Researcher: How does the starting design sit on its target, the ribonuclease VapC from Gammaproteobacteria?

Target: MASIDTNVLVRFLINDDPEQFDMARNVIDAARKSSGLFICTSVILELEWVLRSRYALSKQEFIQVIIQLLETRELLFESEAILERALSLYQESNIDFADCIHVAVAMTHDQTPMYTFDRKASRTNGFSLPDVQQE

Starting binder: NDDDSFLELLIMIFLMMIVVYIRRMKAAEENGDEELYEKYKKKLKRSFERLKELVKEEEEERERERERERERQ

Structure prediction before any mutation:
């Protein structure tokens, strides 16, 4: 079993460097013959930034990429449950993907609410504004 | 059949990148950035060529499998 970083995954997805695309494809093809390739949750978080900021994917286009990645046999994720929960929050709200990941992790560990100063985010399940006055 | 999820991923990604490159070309055109426009036009053409190669590889593999089935029959 091996793992891949964000750069390898980007080269496979973006196909803007033919040599590096072929190398990334060879890695994924080899995974089909073995136990697959491991992808950390932090790699998916970084991937969102790269795809949205550098390659101008829309929110919906990014969601489709992650859905399809989750359906790919050759890829094994650190936690599919965290990614699925984060995607659900992301689809239902206007908070950014990083916060969806953060609160999904907190939910998985029973460590909610996540305190935030963002009033918009505080309306999303799992978040709260800090309470500056008690009793 | 057995390879459909990986092939479906590749096809979806190439189609998605085609859409992304078209959107980037439109933005470059609106900004008058001809150099960036031509950059994405080249990437778009390359994505189409890779998609065609992938589909051709799939068709050739399916034909080889049908030939093996006939030989076993």
């Amino acid at each position: 079993m091996a793992s891949i970083d964000t750069n390898v995954l980007v080269r496979f997805l973006i196909n803007d460097d033919p040599e590096q695309f072929d190398m990334a494809r060879n890695v994924i093809d080899a995974a089909r013959k073995s136990s697959g390739l491991f992808i950390c949750t932090s790699v998916i978080l970084e991937l969102e930034w790269v795809l949205r900021s550098r390659y101008a994917l829309s929110k919906q286009e990014f969601i489709q990429v992650i859905i399809q990645l989750l359906e790919t046999r050759e890829l094994l994720f650190e936690s599919e449950a965290i990614l699925e929960r984060a995607l659900s929050l992301y689809q239902e709200s206007n908070i950014d993907f990083a916060d969806c990941i953060h609160v999904a992790v907190a939910m998985t560990h029973d460590q909610t609410p996540m305190y935030t100063f963002d009033r918009k985010a505080s309306r999303t399940n799992g978040f709260s504004l800090p309470d500056v006055q008690q009793e | 059949n057995d390879d459909d999820s990986f092939l479906e991923l590749l096809i979806m990604i190439f189609l998605m990148m085609i859409v992304v490159y078209i959107r980037r070309m439109k933005a470059a055109e609106e900004n008058g950035d001809e150099e960036l426009y031509e950059k994405y036009k080249k990437k778009l053409k390359r994505s189409f060529e890779r998609l065609k190669e992938l589909v051709k590889e799939e068709e050739e593999e399916r034909e080889r499998e049908r030939e093996r089935e006939r030989e076993r029959q």

Modeller: Its first helix lays Phe6, Leu9, Leu10, Ile13 and Met17 across a hydrophobic patch that includes target Phe12, Leu13, Ile14 and Ile28. Its second helix adds salt bridges, including one from Glu57 to target Arg25. All structures and binding effects here are computed, not measured.

Researcher: What does Glu59Ala do to binding?

Modeller: It strengthens predicted binding and becomes the baseline. Neither side chain at this second-helix position keeps in touch with the target. Binder Phe6 trades target Arg32 for Arg25, but the contacts offer no clear explanation.

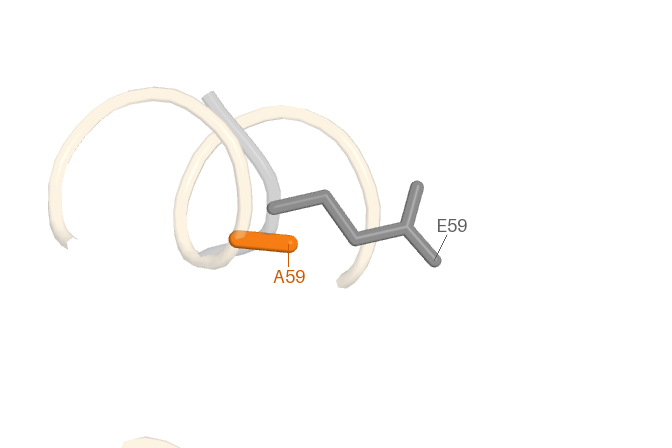
Glu59Ala, old side chain gray and new orange, with no target residue (blue in these close-ups) near enough to draw. Each close-up shows one of several predicted models, with close polar atoms joined by dashes; the discussion ignores those that don't recur across predictions.

Researcher: Any binding penalty from Asp4Pro?

Modeller: Yes, a large predicted one. Binder Asp4 has no lasting target contact, and the mutant cannot be placed reliably. Proline may distort the start of the first helix.

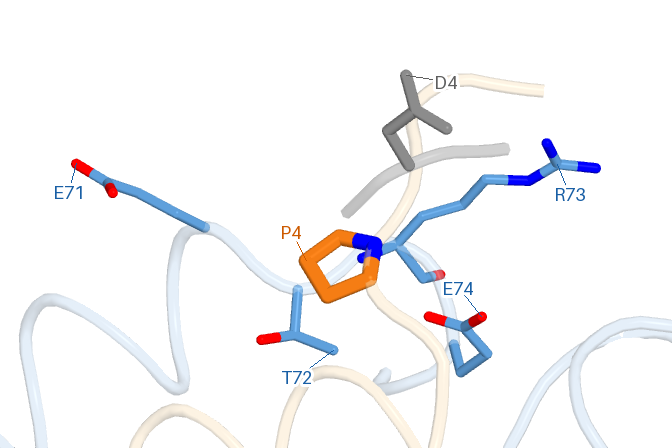
Asp4Pro laid onto the earlier pose, beside target Glu71, Thr72, Arg73 and Glu74.

Researcher: Does the Ile13Val mutant hold the target more tightly?

Modeller: Seemingly yes, by prediction, and it is carried forward. Valine keeps isoleucine's contacts with target Phe12 and Leu13 and adds Asn15. The helix may settle a little differently around it.

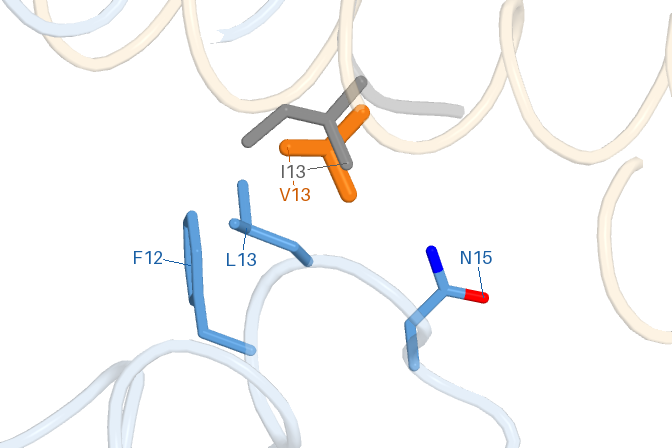
Ile13Val with target Phe12, Leu13 and Asn15.

Researcher: Up, down or flat for Glu58Lys/Glu61Asp?

Modeller: Far down in predicted binding. In the second helix, Glu58 pairs with target Arg25 and Arg32, while binder Glu61 grazes Arg32. Neither replacement engages the target. Reversing a charge beside arginines is a plausible cause, though the changes are not separated.

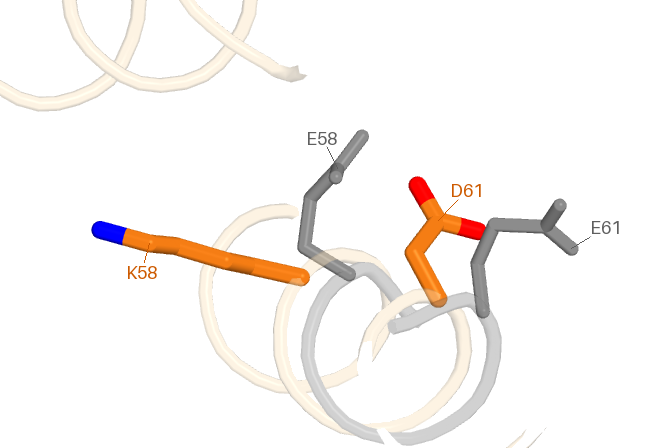
Glu58Lys/Glu61Asp, with the old binder laid onto the new pose and no target residue close enough to show.

Researcher: What does Phe6Leu do?

Modeller: It weakens predicted binding. The binder's ring spans target Phe12, Arg25, Ile28, Asp29 and Glu74, whereas leucine reaches only Ile28 and Asp29. Binder Val13 also loses target Phe12 and Asn15, so in this baseline the ring may help seat the helix.

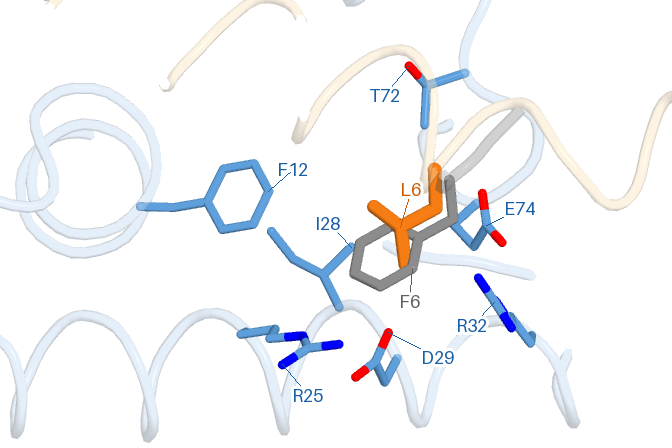
Phe6Leu with target Phe12, Arg25, Ile28, Asp29 and Glu74 among the surrounding residues.

Researcher: Any penalty from Phe14Leu?

Modeller: Yes, the prediction shows one. Binder Phe14 rests against target Asn15 and Phe21. Leucine engages neither, and new contacts elsewhere along the first helix apparently fail to compensate.

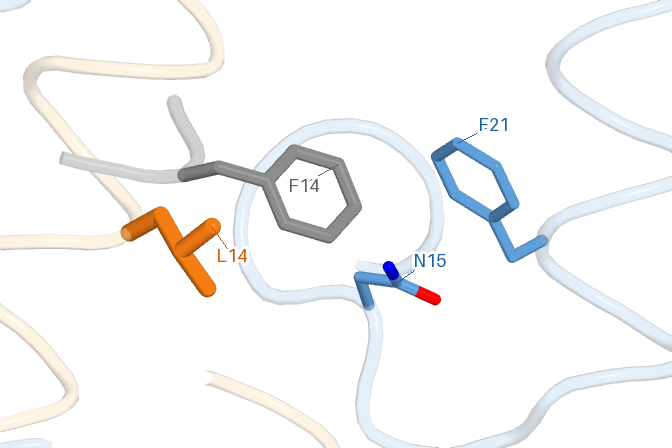
Phe14Leu with target Asn15 and Phe21.

Researcher: Does Phe14Lys tighten the grip?

Modeller: It is predicted to, and it becomes the baseline. Lysine gives up the ring's packing and hydrogen-bonds to the backbone of target Ile14 and Asn15. The pose shifts, bringing binder Leu10 against target Phe21. A long donor can reach backbone carbonyls, which may be why lysine fares differently from leucine.

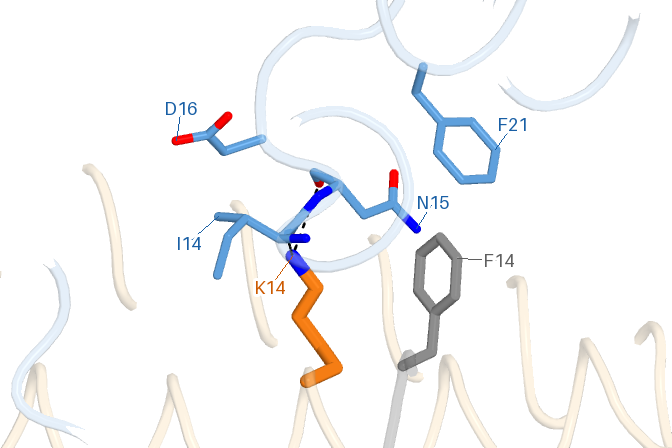
Phe14Lys with target Ile14, Asn15, Asp16 and Phe21.

Researcher: Up, down or flat for Val20Trp/Arg24Trp?

Modeller: Sharply down in the prediction. Further along the first helix, Val20 meets target Ala56 and Arg24 hydrogen-bonds to the backbone of target Arg54. The mutant has no dependable pose. Crowding or the lost bond could be responsible, and neither change can be singled out.

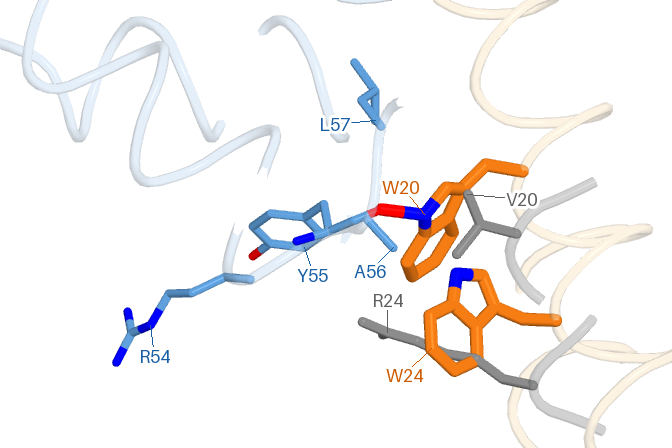
Val20Trp/Arg24Trp with target Arg54, Tyr55, Ala56 and Leu57.

Researcher: What does Met25Val do?

Modeller: Nothing notable; predicted binding holds steady and the baseline stays. This first-helix position makes no persistent target contact with either side chain.

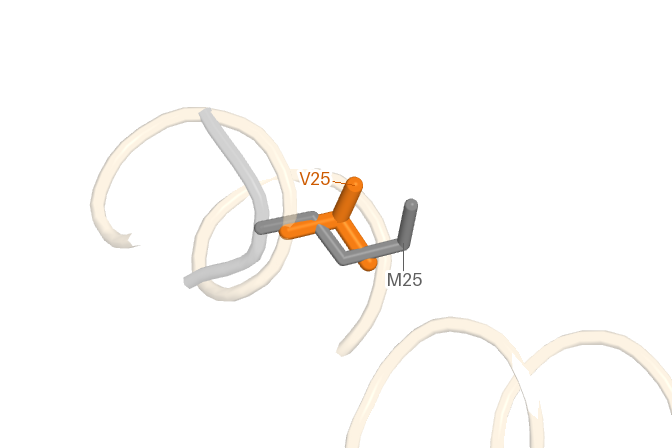
Met25Val, with no target residue near enough to draw.

Researcher: Any penalty from Val13Tyr/Leu54His?

Modeller: Yes, a heavy computed one, and the pose becomes uncertain. In the baseline, Val13 lies against target Leu13 and Ile14, and second-helix Leu54 brushes target Asn15. Burying tyrosine's hydroxyl could be costly, but histidine might equally disturb the binder.

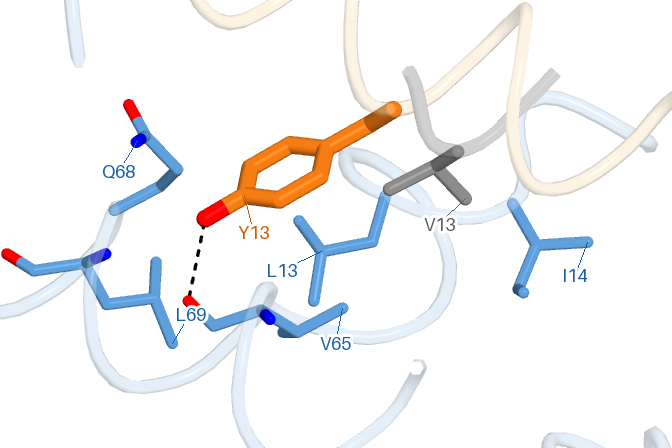
Val13Tyr with target Leu13, Ile14, Val65, Gln68 and Leu69.

Researcher: Does Val13Phe hold on more tightly?

Modeller: Seemingly not; its predicted grip stays similar, so valine remains. The ring keeps target Leu13 and Ile14 and extends to Leu51 and Val65, while binder Leu10 loses target Phe12. Gains and losses may cancel. The site has room for a ring, so bulk alone is unlikely to explain the tyrosine mutant.

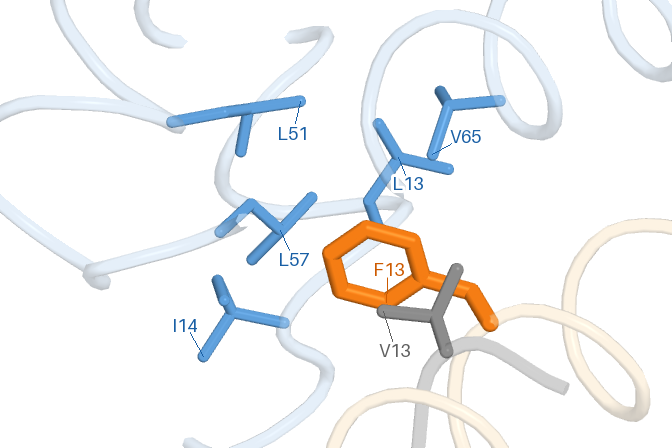
Val13Phe with target Leu13, Ile14, Leu51, Leu57 and Val65.

Researcher: Up, down or flat for Glu8Asp/Arg50Gln?

Modeller: Up, by prediction, and both changes join the baseline. Binder position 8 stays clear of the target. In the second helix, Arg50 hydrogen-bonds to target Asn15 but sits near the like charge of target Arg25. Glutamine still lies against Asn15 and bonds to its backbone. Relieving repulsion may help, though neither change is tested alone.

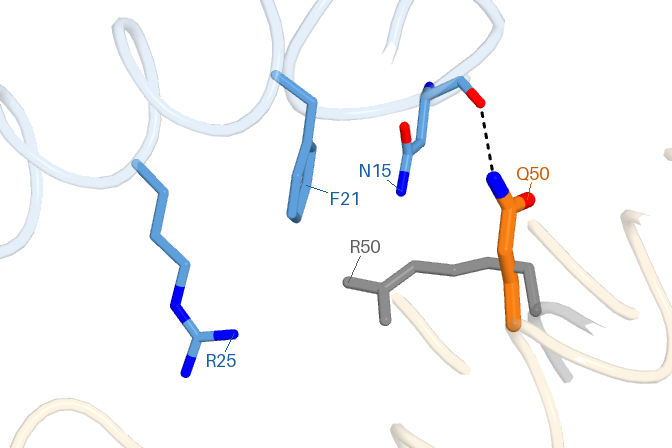
Arg50Gln with target Asn15, Phe21 and Arg25.

Researcher: What does Leu10Met do?

Modeller: It greatly weakens predicted binding. Both side chains touch target Phe12 and Phe21, and binder Phe6 merely trades target Arg25 for Thr72, so the contacts don't account for the drop. Branched leucine may fit those rings better than flexible methionine.

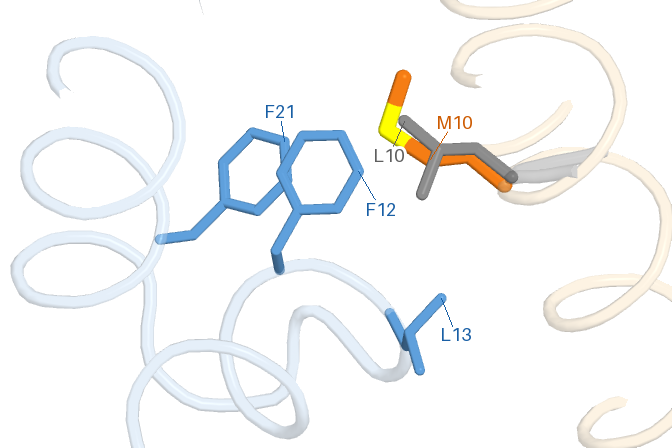
Leu10Met with target Phe12, Leu13 and Phe21.

Researcher: Any penalty from Phe6Leu on this baseline?

Modeller: None predicted, and no bonus either, so Phe6 stays. Leucine loses target Arg25, Asp29 and Glu74 but now keeps Phe12 alongside Ile28. Binder Asp2 and Asp3 gain salt bridges to target Arg73 and Arg32, perhaps compensating. The same change can fare differently once other positions have changed.

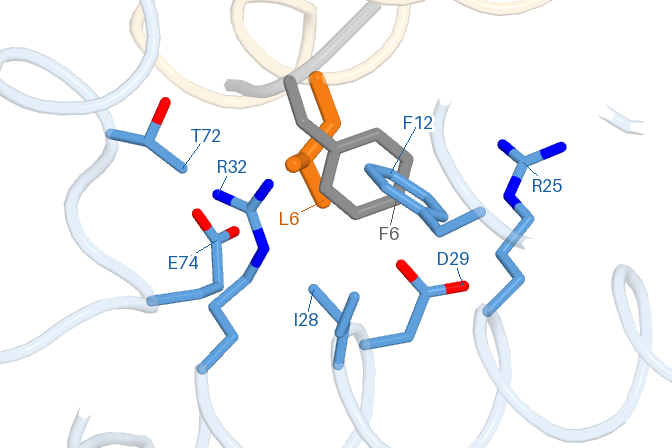
Phe6Leu in the updated baseline, with target residues including Phe12, Ile28 and Arg32.

Researcher: Does Asp3Pro tighten the grip?

Modeller: Seemingly not; computed binding is similar and the baseline stands. Asp3 has no regular target partner here, and the proline mutant gains a backbone hydrogen bond to target Arg32. This position lies in the loop before the first helix, which may tolerate proline better than position 4.

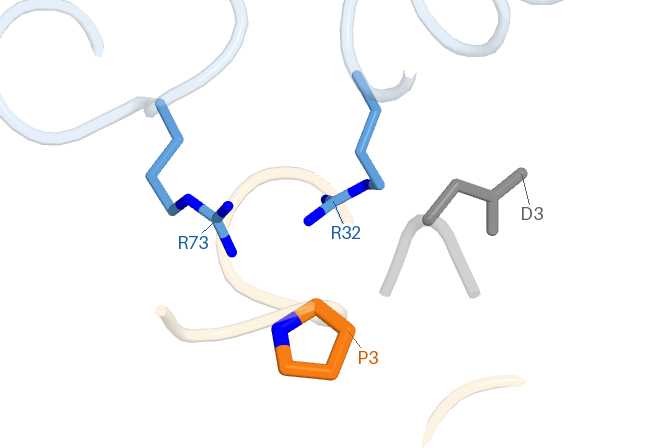
Asp3Pro, with the old binder laid onto the new pose, beside target Arg32 and Arg73.

Researcher: Up, down or flat for Met12Ser/Gln50Asn?

Modeller: Steeply down in predicted binding. Binder Met12 covers target Gln64, Val65 and Gln68, whereas serine only hydrogen-bonds to Gln68. Binder Asn50 keeps the bond to target Asn15's backbone but loses the packing. Both shorter side chains give up surface, and either could contribute.

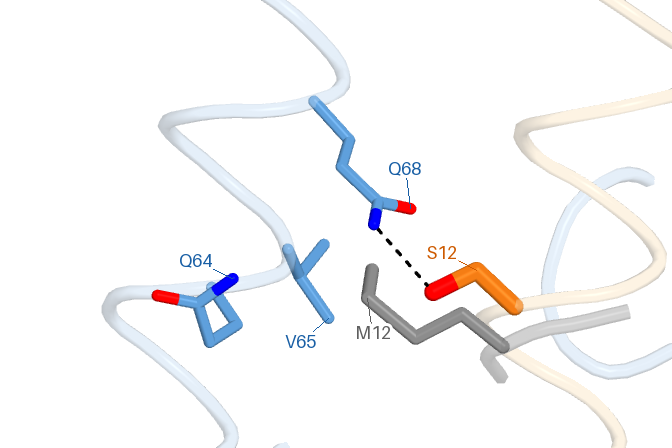
Met12Ser with target Gln64, Val65 and Gln68.

Researcher: Which design comes out best overall?

Modeller: The one carrying Glu8Asp/Ile13Val/Phe14Lys/Arg50Gln/Glu59Ala. It is predicted to bind far better than the start, with a confidently modelled interface.

Final binder: NDDDSFLDLLIMVKLMMIVVYIRRMKAAEENGDEELYEKYKKKLKRSFEQLKELVKEEAEERERERERERERQ

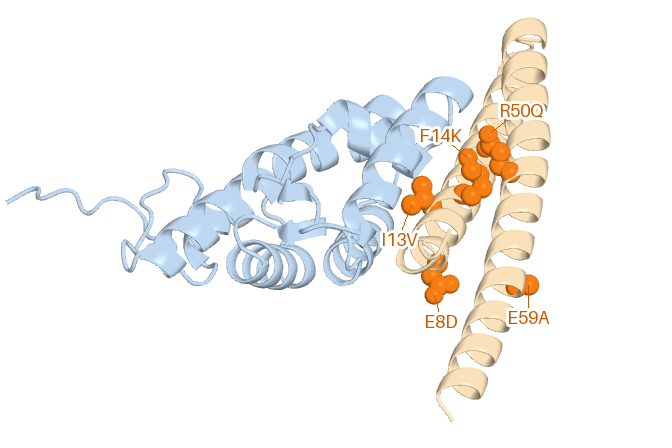
The final complex, target pale blue and binder pale orange, with side chains that differ from the start as orange spheres.

Researcher: What does this target want from a binder?

Modeller: The predictions favor a hydrophobic helix face with polar edges. On the binder, that means Leu10 against target Phe12 and Phe21, valine or phenylalanine at 13 against target Leu13, and Phe6 over target Ile28, where leucine suffices only in some settings. Binder Leu9, Met12, Met16, Met17 and Val20 complete the face.

At the edges, they favor hydrogen-bond donors to the target's backbone: binder Lys14 to Ile14, Arg24 to Arg54 and Gln50 to Asn15. Acidic second-helix residues, such as Glu57, suit target Arg25.

They disfavor proline at binder position 4, methionine at 10 and leucine at 14. With less certainty, because the changes come in pairs, they argue against positive charge near target Arg25, tryptophans at 20 and 24, tyrosine at 13 with histidine at 54, and shorter side chains at 12 and 50.